# Reading a minibinder's interface with PhoU

A glutamate on one helix of the phosphate transport system regulatory protein PhoU reaches out to the backbone of a 63-residue, three-helix minibinder. Every structure and outcome here reflects a computational model's judgment, with no laboratory measurement behind it.

Target sequence: MQIEIDDRVVQLLALHQLMAVDLRLVLAVSRINNDLERIGDQAVNIAQSAQRILRHPRVKPYVDLPRMSELAEGMVRDALTAVVQRDVEMAQKILRTDDEVDRLRDQMFRELLTYMMGDSAVVFPAFELILVVKNLERIGDHATNIAEDVIYIVAGQDVRHPTVDRR

Starting binder: MSEELEELLEAFQSLFASGILVKFVRAIQEPGSPEDEEEFRKAEKKALPLRKKMKKARKRLKR

Structure prediction before any mutation:
């Protein structure tokens, strides 16, 4: 009798913890799906801007754009893995990476605006590049939202803020 | 984890494992490269149907 009761208490505590994670997952599913939809839309927007850029003369400031695309793509890959594996450490790494994406965005905005002011012939492709940069940053931002949902699911802490926005 | 979210995660994992954003930016970086133009078209073809699938899944989750 006594040994059975102790085992049942341990089983109830373990079940309670598992149910809490599943309940938080249910609450987070709509938020994760919304962020994935935004990521998909923004990837298509980048492709559309790229098509428009390619119809015009090349604009010089491409040095940071490949790095920014690598960071944003890596953040999405890591966010998706963090959801599947419920990996809080990977989610926390994503949150730290967002600062570099924000710095690259700000640097590229300044460079592209300078080009537009100096040469009216590049205004259109420079504007489309600004849109690419903005969409890359937004993809990173949505990846951080997903990372925050992973932390919420696993740890029960709501860390989603409109928050460390360094735009 | 719902079956619909799992399908969406797998589709996004496949898409972003292929380097979709890197490929789009590479096409901008080196215009006129036949290899980069072909990779751009392949990536665009994958992204457009996923967008439709994602909108369908989102409607079901919200309803």

That glutamate, target Glu73, hydrogen-bonds to the backbone of binder residues 19 to 22, where the second helix begins. Each design below is made from, and compared with, the working design, the best so far. Replaced residues always belong to the binder, and the partners they touch belong to the target.

## Design 1

Glu6 has no steady partner, Gln13 touches Leu80, and Arg51 salt-bridges to Asp41 beside Val44. What do Glu6Arg, Gln13Arg and Arg51His do?

Prediction: The set is predicted to impair binding. Arg6 grazes Val84, Arg13 adds Thr81, and His51 hydrogen-bonds to Asp41. These contacts do not explain the decline.

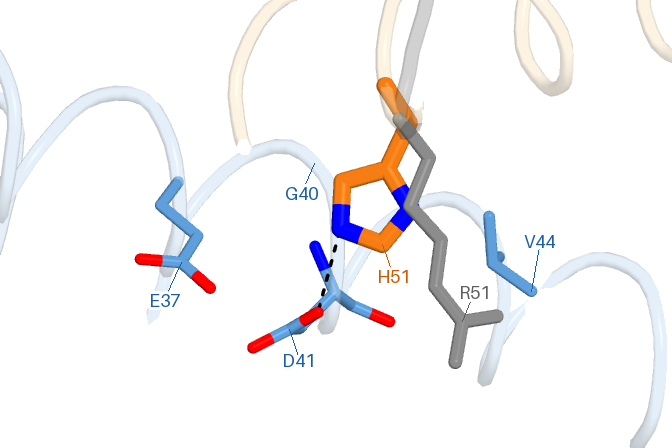
Arg51His near target Glu37, Gly40, Asp41 and Val44, with the old side chain gray, the new one orange and target residues blue. Only one of the repeated predictions is pictured each time, with dashes for its possible hydrogen bonds; some don't hold up in repeat predictions, and the text doesn't count them.

## Design 2

Leu21 nestles among Ala43, Ala72, Leu136 and Ile139, Arg51 pairs with Asp41, and Met54 meets Leu36 and Glu37. What follows from Leu21Gln, Arg51Asn and Met54Tyr?

Prediction: This is a far poorer predicted binder, with no reliable placement on the target. Burying a polar amide in Leu21's greasy pocket is one plausible cost.

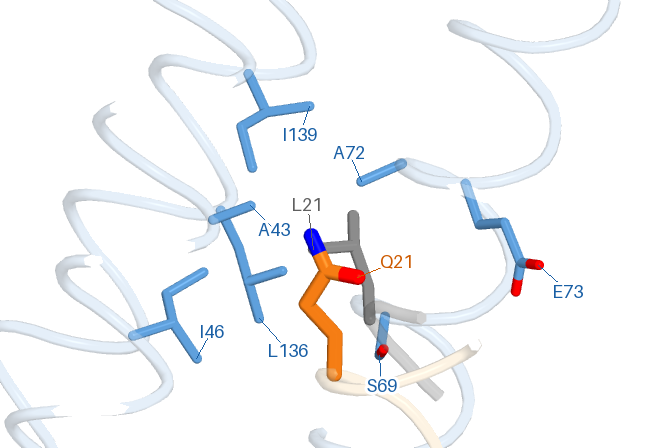
Leu21Gln among target Ala43, Ala72, Glu73, Leu136 and Ile139.

## Design 3

Ile20's backbone bonds to Glu73, and Glu44 hydrogen-bonds to Gln51. How does the binder fare with Ile20His and Glu44Tyr?

Prediction: Predicted binding is greatly impaired, and the pose becomes uncertain. Either ring might disturb its polar contact, but their effects cannot be separated.

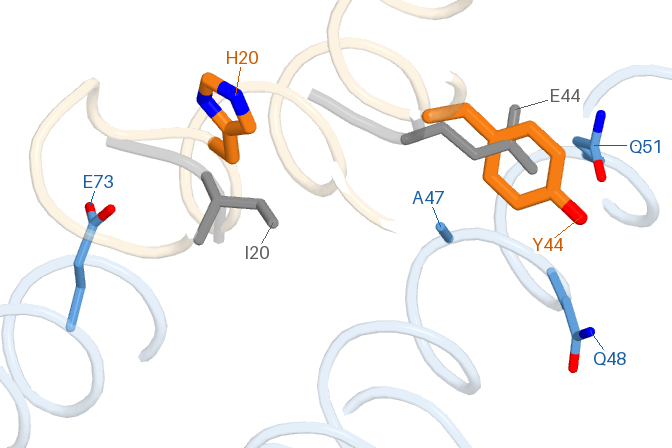
Glu44Tyr and Ile20His with target Ala47, Gln48, Gln51 and Glu73.

## Design 4

Leu5 brushes Val29, Ile32 and Leu36, loop residue Pro31 grazes Leu54, and Lys62 has no steady partner. What do Leu5Asn, Pro31His and Lys62Arg bring?

Prediction: They are predicted to improve binding, and all enter the working design. Asn5 hydrogen-bonds to Asn33, while His31 bonds to the backbone of Leu54 and His56 and rests against Arg58. Arg62 remains free. The new bonds may secure both ends of the interface.

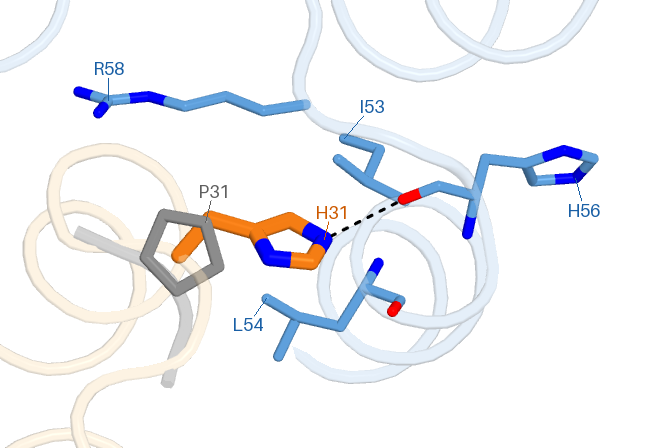
Pro31His beside target Ile53, Leu54, His56 and Arg58.

## Design 5

Phe16 covers Ile39, Glu73 and Val76, and Leu21 fills its pocket. Gln29 touches Tyr62 and Pro66, with a backbone bond to Arg58. What happens with Phe16Trp, Leu21Phe and Gln29Phe?

Prediction: A much poorer predicted binder results, without a dependable pose. All three side chains grow, so crowding is a reasonable guess.

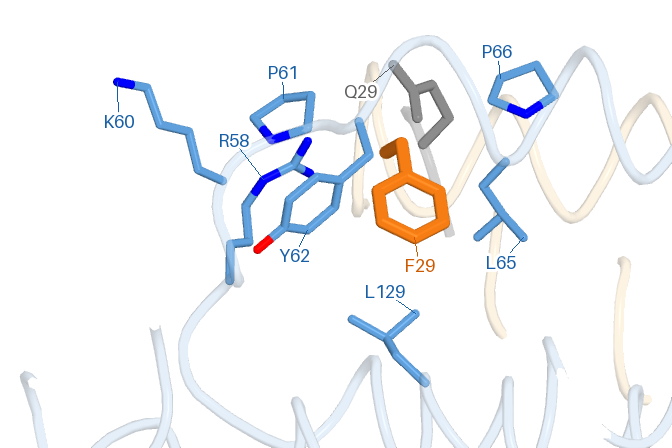
Gln29Phe near target Arg58, Pro61, Tyr62 and Pro66.

## Design 6

Met1 touches Leu25 and Val29, Ile28 sits among Ala50, Ile53, Tyr62 and Leu129, and Phe40 covers Ala47, Ala50 and Gln51. What comes of Met1Leu, Ile28Met and Phe40Thr?

Prediction: The trio is predicted to impair binding severely, leaving the docking unresolved. Threonine probably covers too little surface, and flexible methionine may fit less snugly than isoleucine.

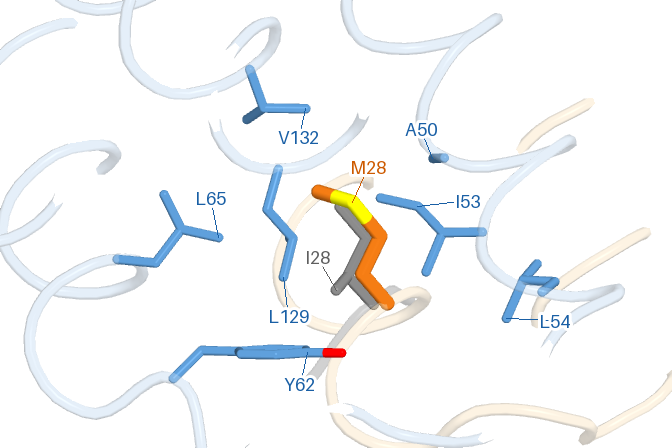
Ile28Met among target Ala50, Ile53, Tyr62 and Leu129.

## Design 7

In the third helix, Phe40 lies over Ala47 and Ala50, Glu44 bonds to Gln51, and Arg58 pairs with Glu37. What is the effect of Phe40Met, Glu44Pro and Arg58Asn?

Prediction: Modelled binding is far poorer, and no convincing complex emerges. Proline lacks a backbone amide hydrogen and may disrupt the helix, though the other replacements could contribute.

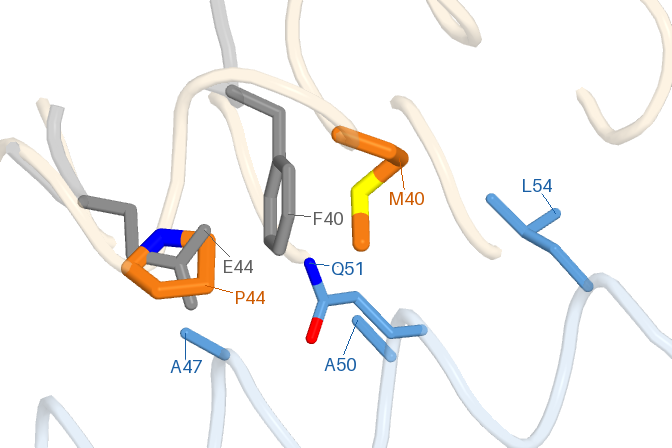
Phe40Met and Glu44Pro opposite target Ala47, Ala50, Gln51 and Leu54.

## Design 8

Asn5 bonds to Asn33, Gln29 meets Arg58, Tyr62 and Pro66, and Arg51 pairs with Asp41. Where do Asn5Gln, Gln29Val and Arg51Tyr lead?

Prediction: Predicted binding is about unchanged, so the working design stays. Gln5 touches Val29, binder Val29 keeps Tyr62 and Pro66, and Tyr51 covers Gly40, Asp41 and Val44. The original polar links vanish, suggesting that they are dispensable or offset by packing.

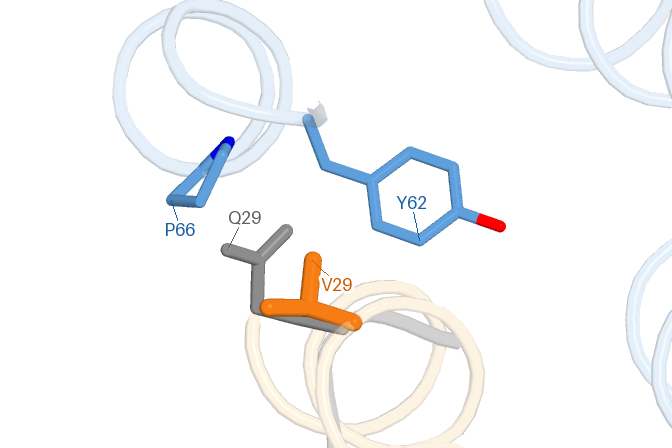
Gln29Val against target Tyr62 and Pro66.

## Design 9

Ala17 skims Arg77, while Gly19 and the buried Leu21 offer their backbones to Glu73. What do Ala17Phe, Gly19Ala and Leu21Glu do?

Prediction: They are predicted to impair binding greatly, and the binder finds no clear position. Glu21 would bury a negative charge near target Glu73, and alanine may strain a turn suited to glycine.

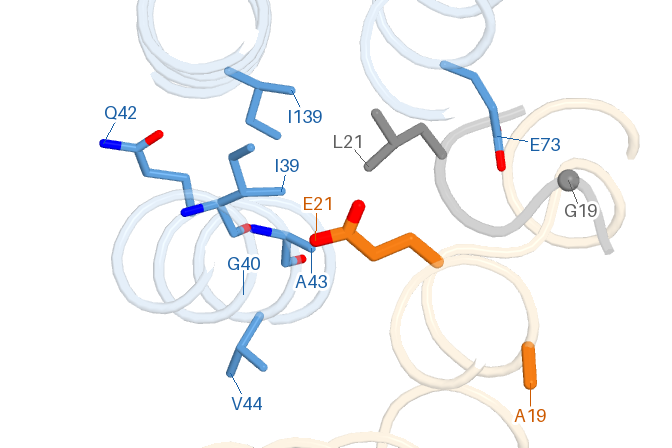
Leu21Glu and Gly19Ala laid onto the earlier design's pose, near target Ile39, Ala43, Glu73 and Ile139.

## Design 10

Ile20 and Gln29 bracket the second helix, with backbone bonds to Glu73 and Arg58 respectively. How do Ile20Lys and Gln29Ile fare?

Prediction: The pair makes a far poorer predicted binder, with no trustworthy pose. Since the similar valine was tolerated at 29, suspicion leans toward position 20, although its contacts do not reveal why.

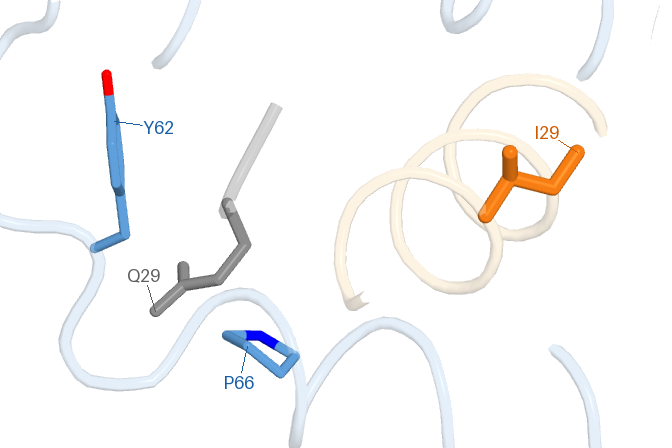
Gln29Ile laid onto the earlier design's pose, beside target Tyr62 and Pro66.

## Design 11

Gln13 touches Leu80, His31 bonds to the backbone of Leu54 and His56, and Arg51 pairs with Asp41. What follows from Gln13Lys, His31Pro and Arg51His?

Prediction: Binding is predicted to be much impaired. Lys13 adds Thr81 and His51 hydrogen-bonds to Asp41, but Pro31 merely grazes Arg58. Losing the loop's hydrogen bonds is a likely contributor.

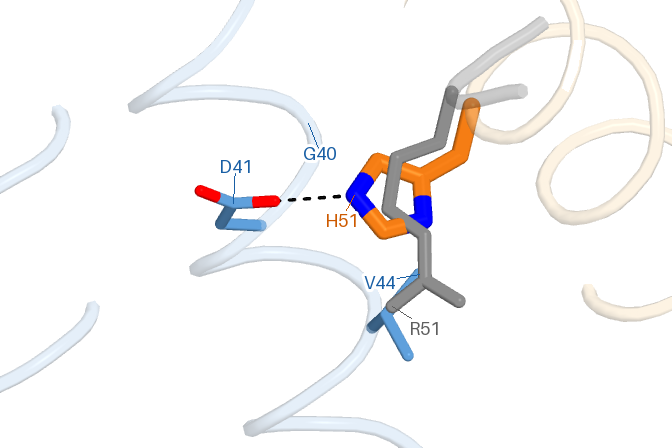
Arg51His facing target Gly40, Asp41 and Val44.

## Design 12

Gln29 touches Tyr62 and Pro66, Phe40 covers Ala47, Ala50 and Gln51, and Arg51 pairs with Asp41. What happens with Gln29Asn, Phe40Tyr and Arg51Pro?

Prediction: This is a much poorer predicted binder. Asn29 loses Tyr62, Tyr40 gains hydrogen bonds to Gln51 and the Ala47 backbone, and Pro51 gives up the salt bridge. Tyr51 also lacked that bridge without evident harm, so proline's strain on the helix seems a likelier cause.

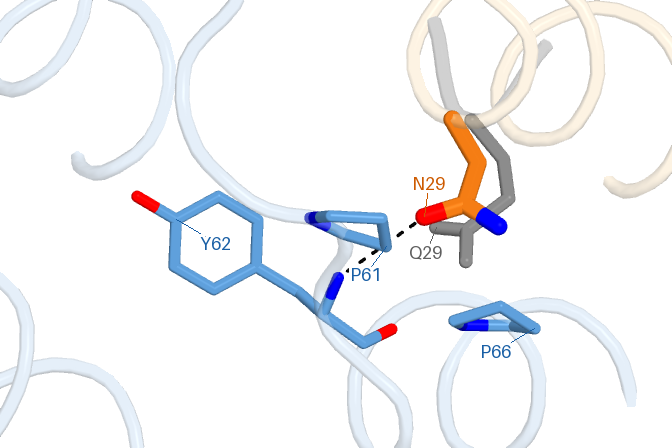
Gln29Asn near target Pro61, Tyr62 and Pro66.

## Design 13

Ile28 occupies the hollow by Ala50 and Ile53, Phe40 lies over Ala47, and Leu48 touches Val44. What results from Ile28His, Phe40Tyr and Leu48Gln?

Prediction: Predicted binding falls steeply, and the placement is unreliable. Each replacement brings a polar group to a largely nonpolar contact, which probably suits this surface poorly.

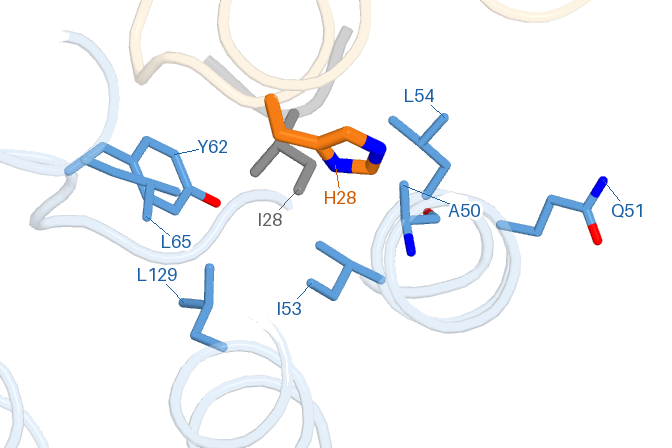
Ile28His laid onto the earlier design's pose, among target Ala50, Ile53, Tyr62 and Leu129.

## Design 14

Arg51 lies along Gly40 and Val44 while pairing with Asp41, and the terminal Arg63 has no steady partner. What do Arg51His and Arg63Gln do?

Prediction: A better predicted binder emerges, and both join the working design. His51 keeps those neighbours and hydrogen-bonds to Asp41, while Gln63 stays free. A compact ring may suit this spot, but His51 also appeared in the poorer Designs 1 and 11, so the accompanying replacements seem to matter.

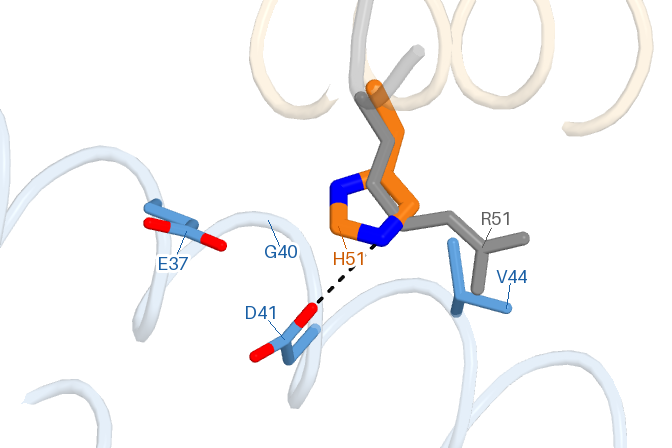
Arg51His beside target Glu37, Gly40, Asp41 and Val44.

## Design 15

Leu15 only brushes Glu73, and Val25 fits against Leu65, Pro66 and Ser69. What comes of Leu15Lys and Val25Trp?

Prediction: The pair is predicted to impair binding heavily, with no settled pose. Tryptophan may be too large for valine's space, and lysine could weaken the binder's own packing.

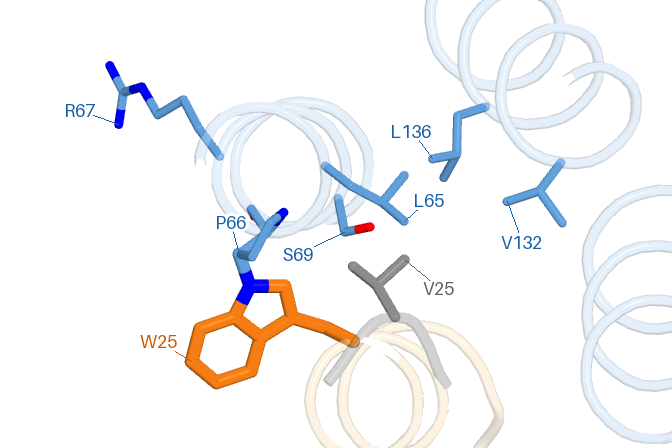
Val25Trp near target Leu65, Pro66 and Ser69.

## Design 16

His31 bonds to the backbone of Leu54 and His56, and His51 bonds to Asp41 while touching Gly40 and Val44. How do His31Pro and His51Asn fare?

Prediction: They yield a far poorer predicted binder. Pro31 touches Leu54 and Arg58 without hydrogen bonds, and Asn51 bonds to Asp41 but loses Val44. The echo of Design 11 suggests that His31 matters, though lost packing at 51 may count too.

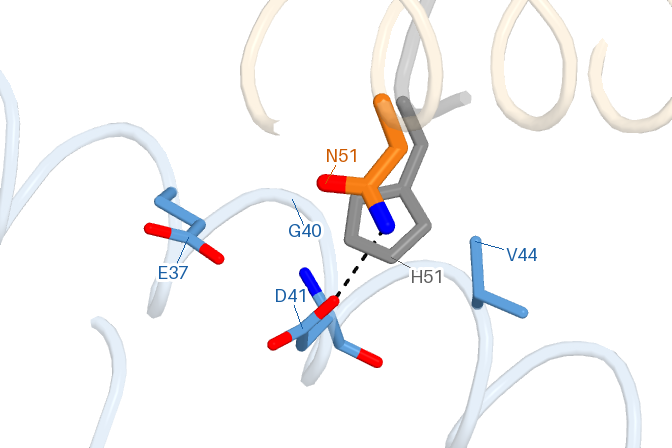
His51Asn opposite target Glu37, Gly40, Asp41 and Val44.

## Design 17

Leu9 touches Leu80 and Val84, Phe16 covers Ile39, Glu73 and Val76, and Leu48 meets Val44. What is the effect of Leu9Arg, Phe16Val and Leu48Ala?

Prediction: Modelled binding is greatly impaired, and the arrangement is left in doubt. Shrinking two hydrophobic side chains and charging a third probably strips away too much nonpolar contact.

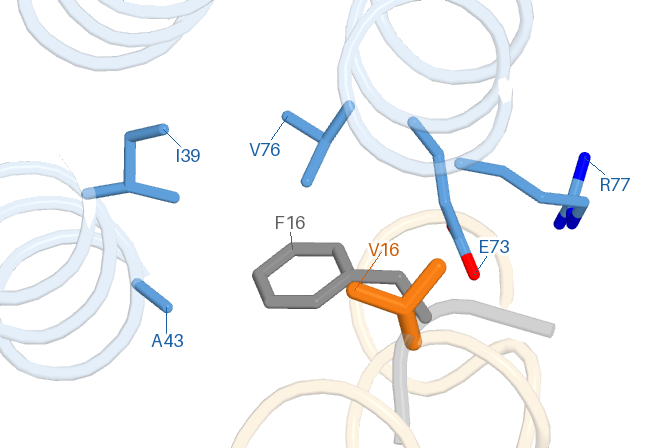
Phe16Val near target Ile39, Ala43, Glu73 and Val76.

## Design 18

Glu10 has no steady partner, Gln13 touches Leu80, and Arg58 lies by Asn33 and Asn34 while pairing with Glu37. Where do Glu10Val, Gln13Arg and Arg58Leu lead?

Prediction: The set is predicted to improve binding and becomes the working design. Val10 stays free, Arg13 adds Thr81, and Leu58 rests against Asn33 and Glu37. Binder Arg62 now bonds to Asn34 and pairs with Glu37, perhaps making up for the lost salt bridge. No replacement can take sole credit.

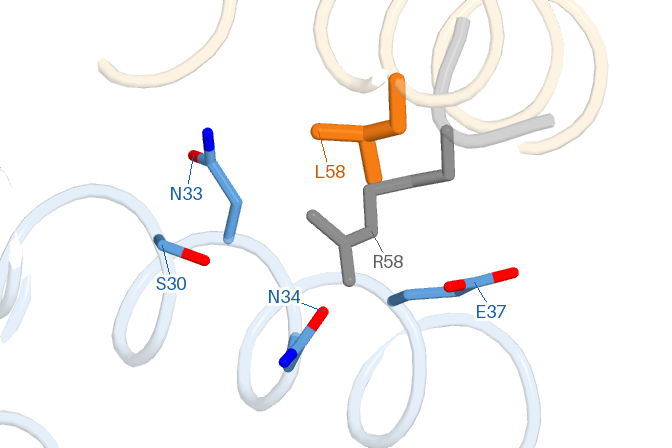
Arg58Leu beside target Ser30, Asn33, Asn34 and Glu37.

## What PhoU wants from a binder

Design 18 is the best overall, a far better predicted binder than the start. It carries Leu5Asn, Glu10Val, Gln13Arg, Pro31His, Arg51His, Arg58Leu, Lys62Arg and Arg63Gln.

Final binder: MSEENEELLVAFRSLFASGILVKFVRAIQEHGSPEDEEEFRKAEKKALPLHKKMKKALKRLRQ

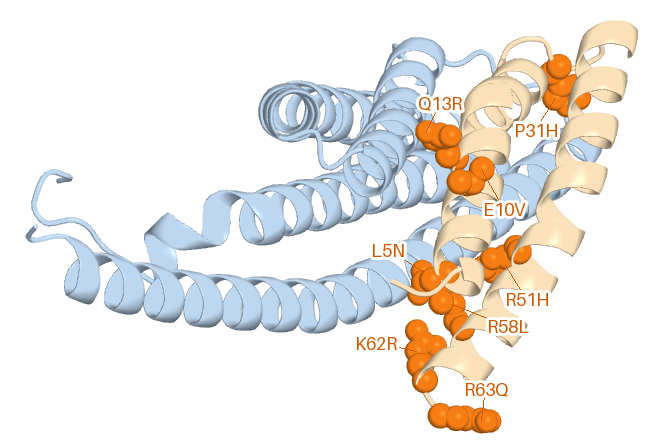
The final complex, with the target pale blue, the binder pale orange and side chains that differ from the start as orange spheres.

The predictions favor a closely fitted hydrophobic centre: binder Phe16 over target Ile39 and Val76, Leu21 by Ala43 and Ile139, Val25 against Leu65, Ile28 by Ile53, Phe40 over Ala47 and Leu48 on Val44. They also favor keeping Ile20 and the backbone at binder positions 20 to 22 that meets target Glu73.

Around this centre, they favor hydrogen-bonding side chains: binder His31 at the backbone of target His56, His51 at Asp41 and, less clearly, Asn5 at Asn33. Binder Lys55 and Arg62 supply positive charge near target Glu37, while position 58 accepts leucine.

Because the replacements came in groups, these preferences are inferences. The predictions weigh against polar groups or large size changes in the centre, proline within the third helix, and a return to proline at binder position 31.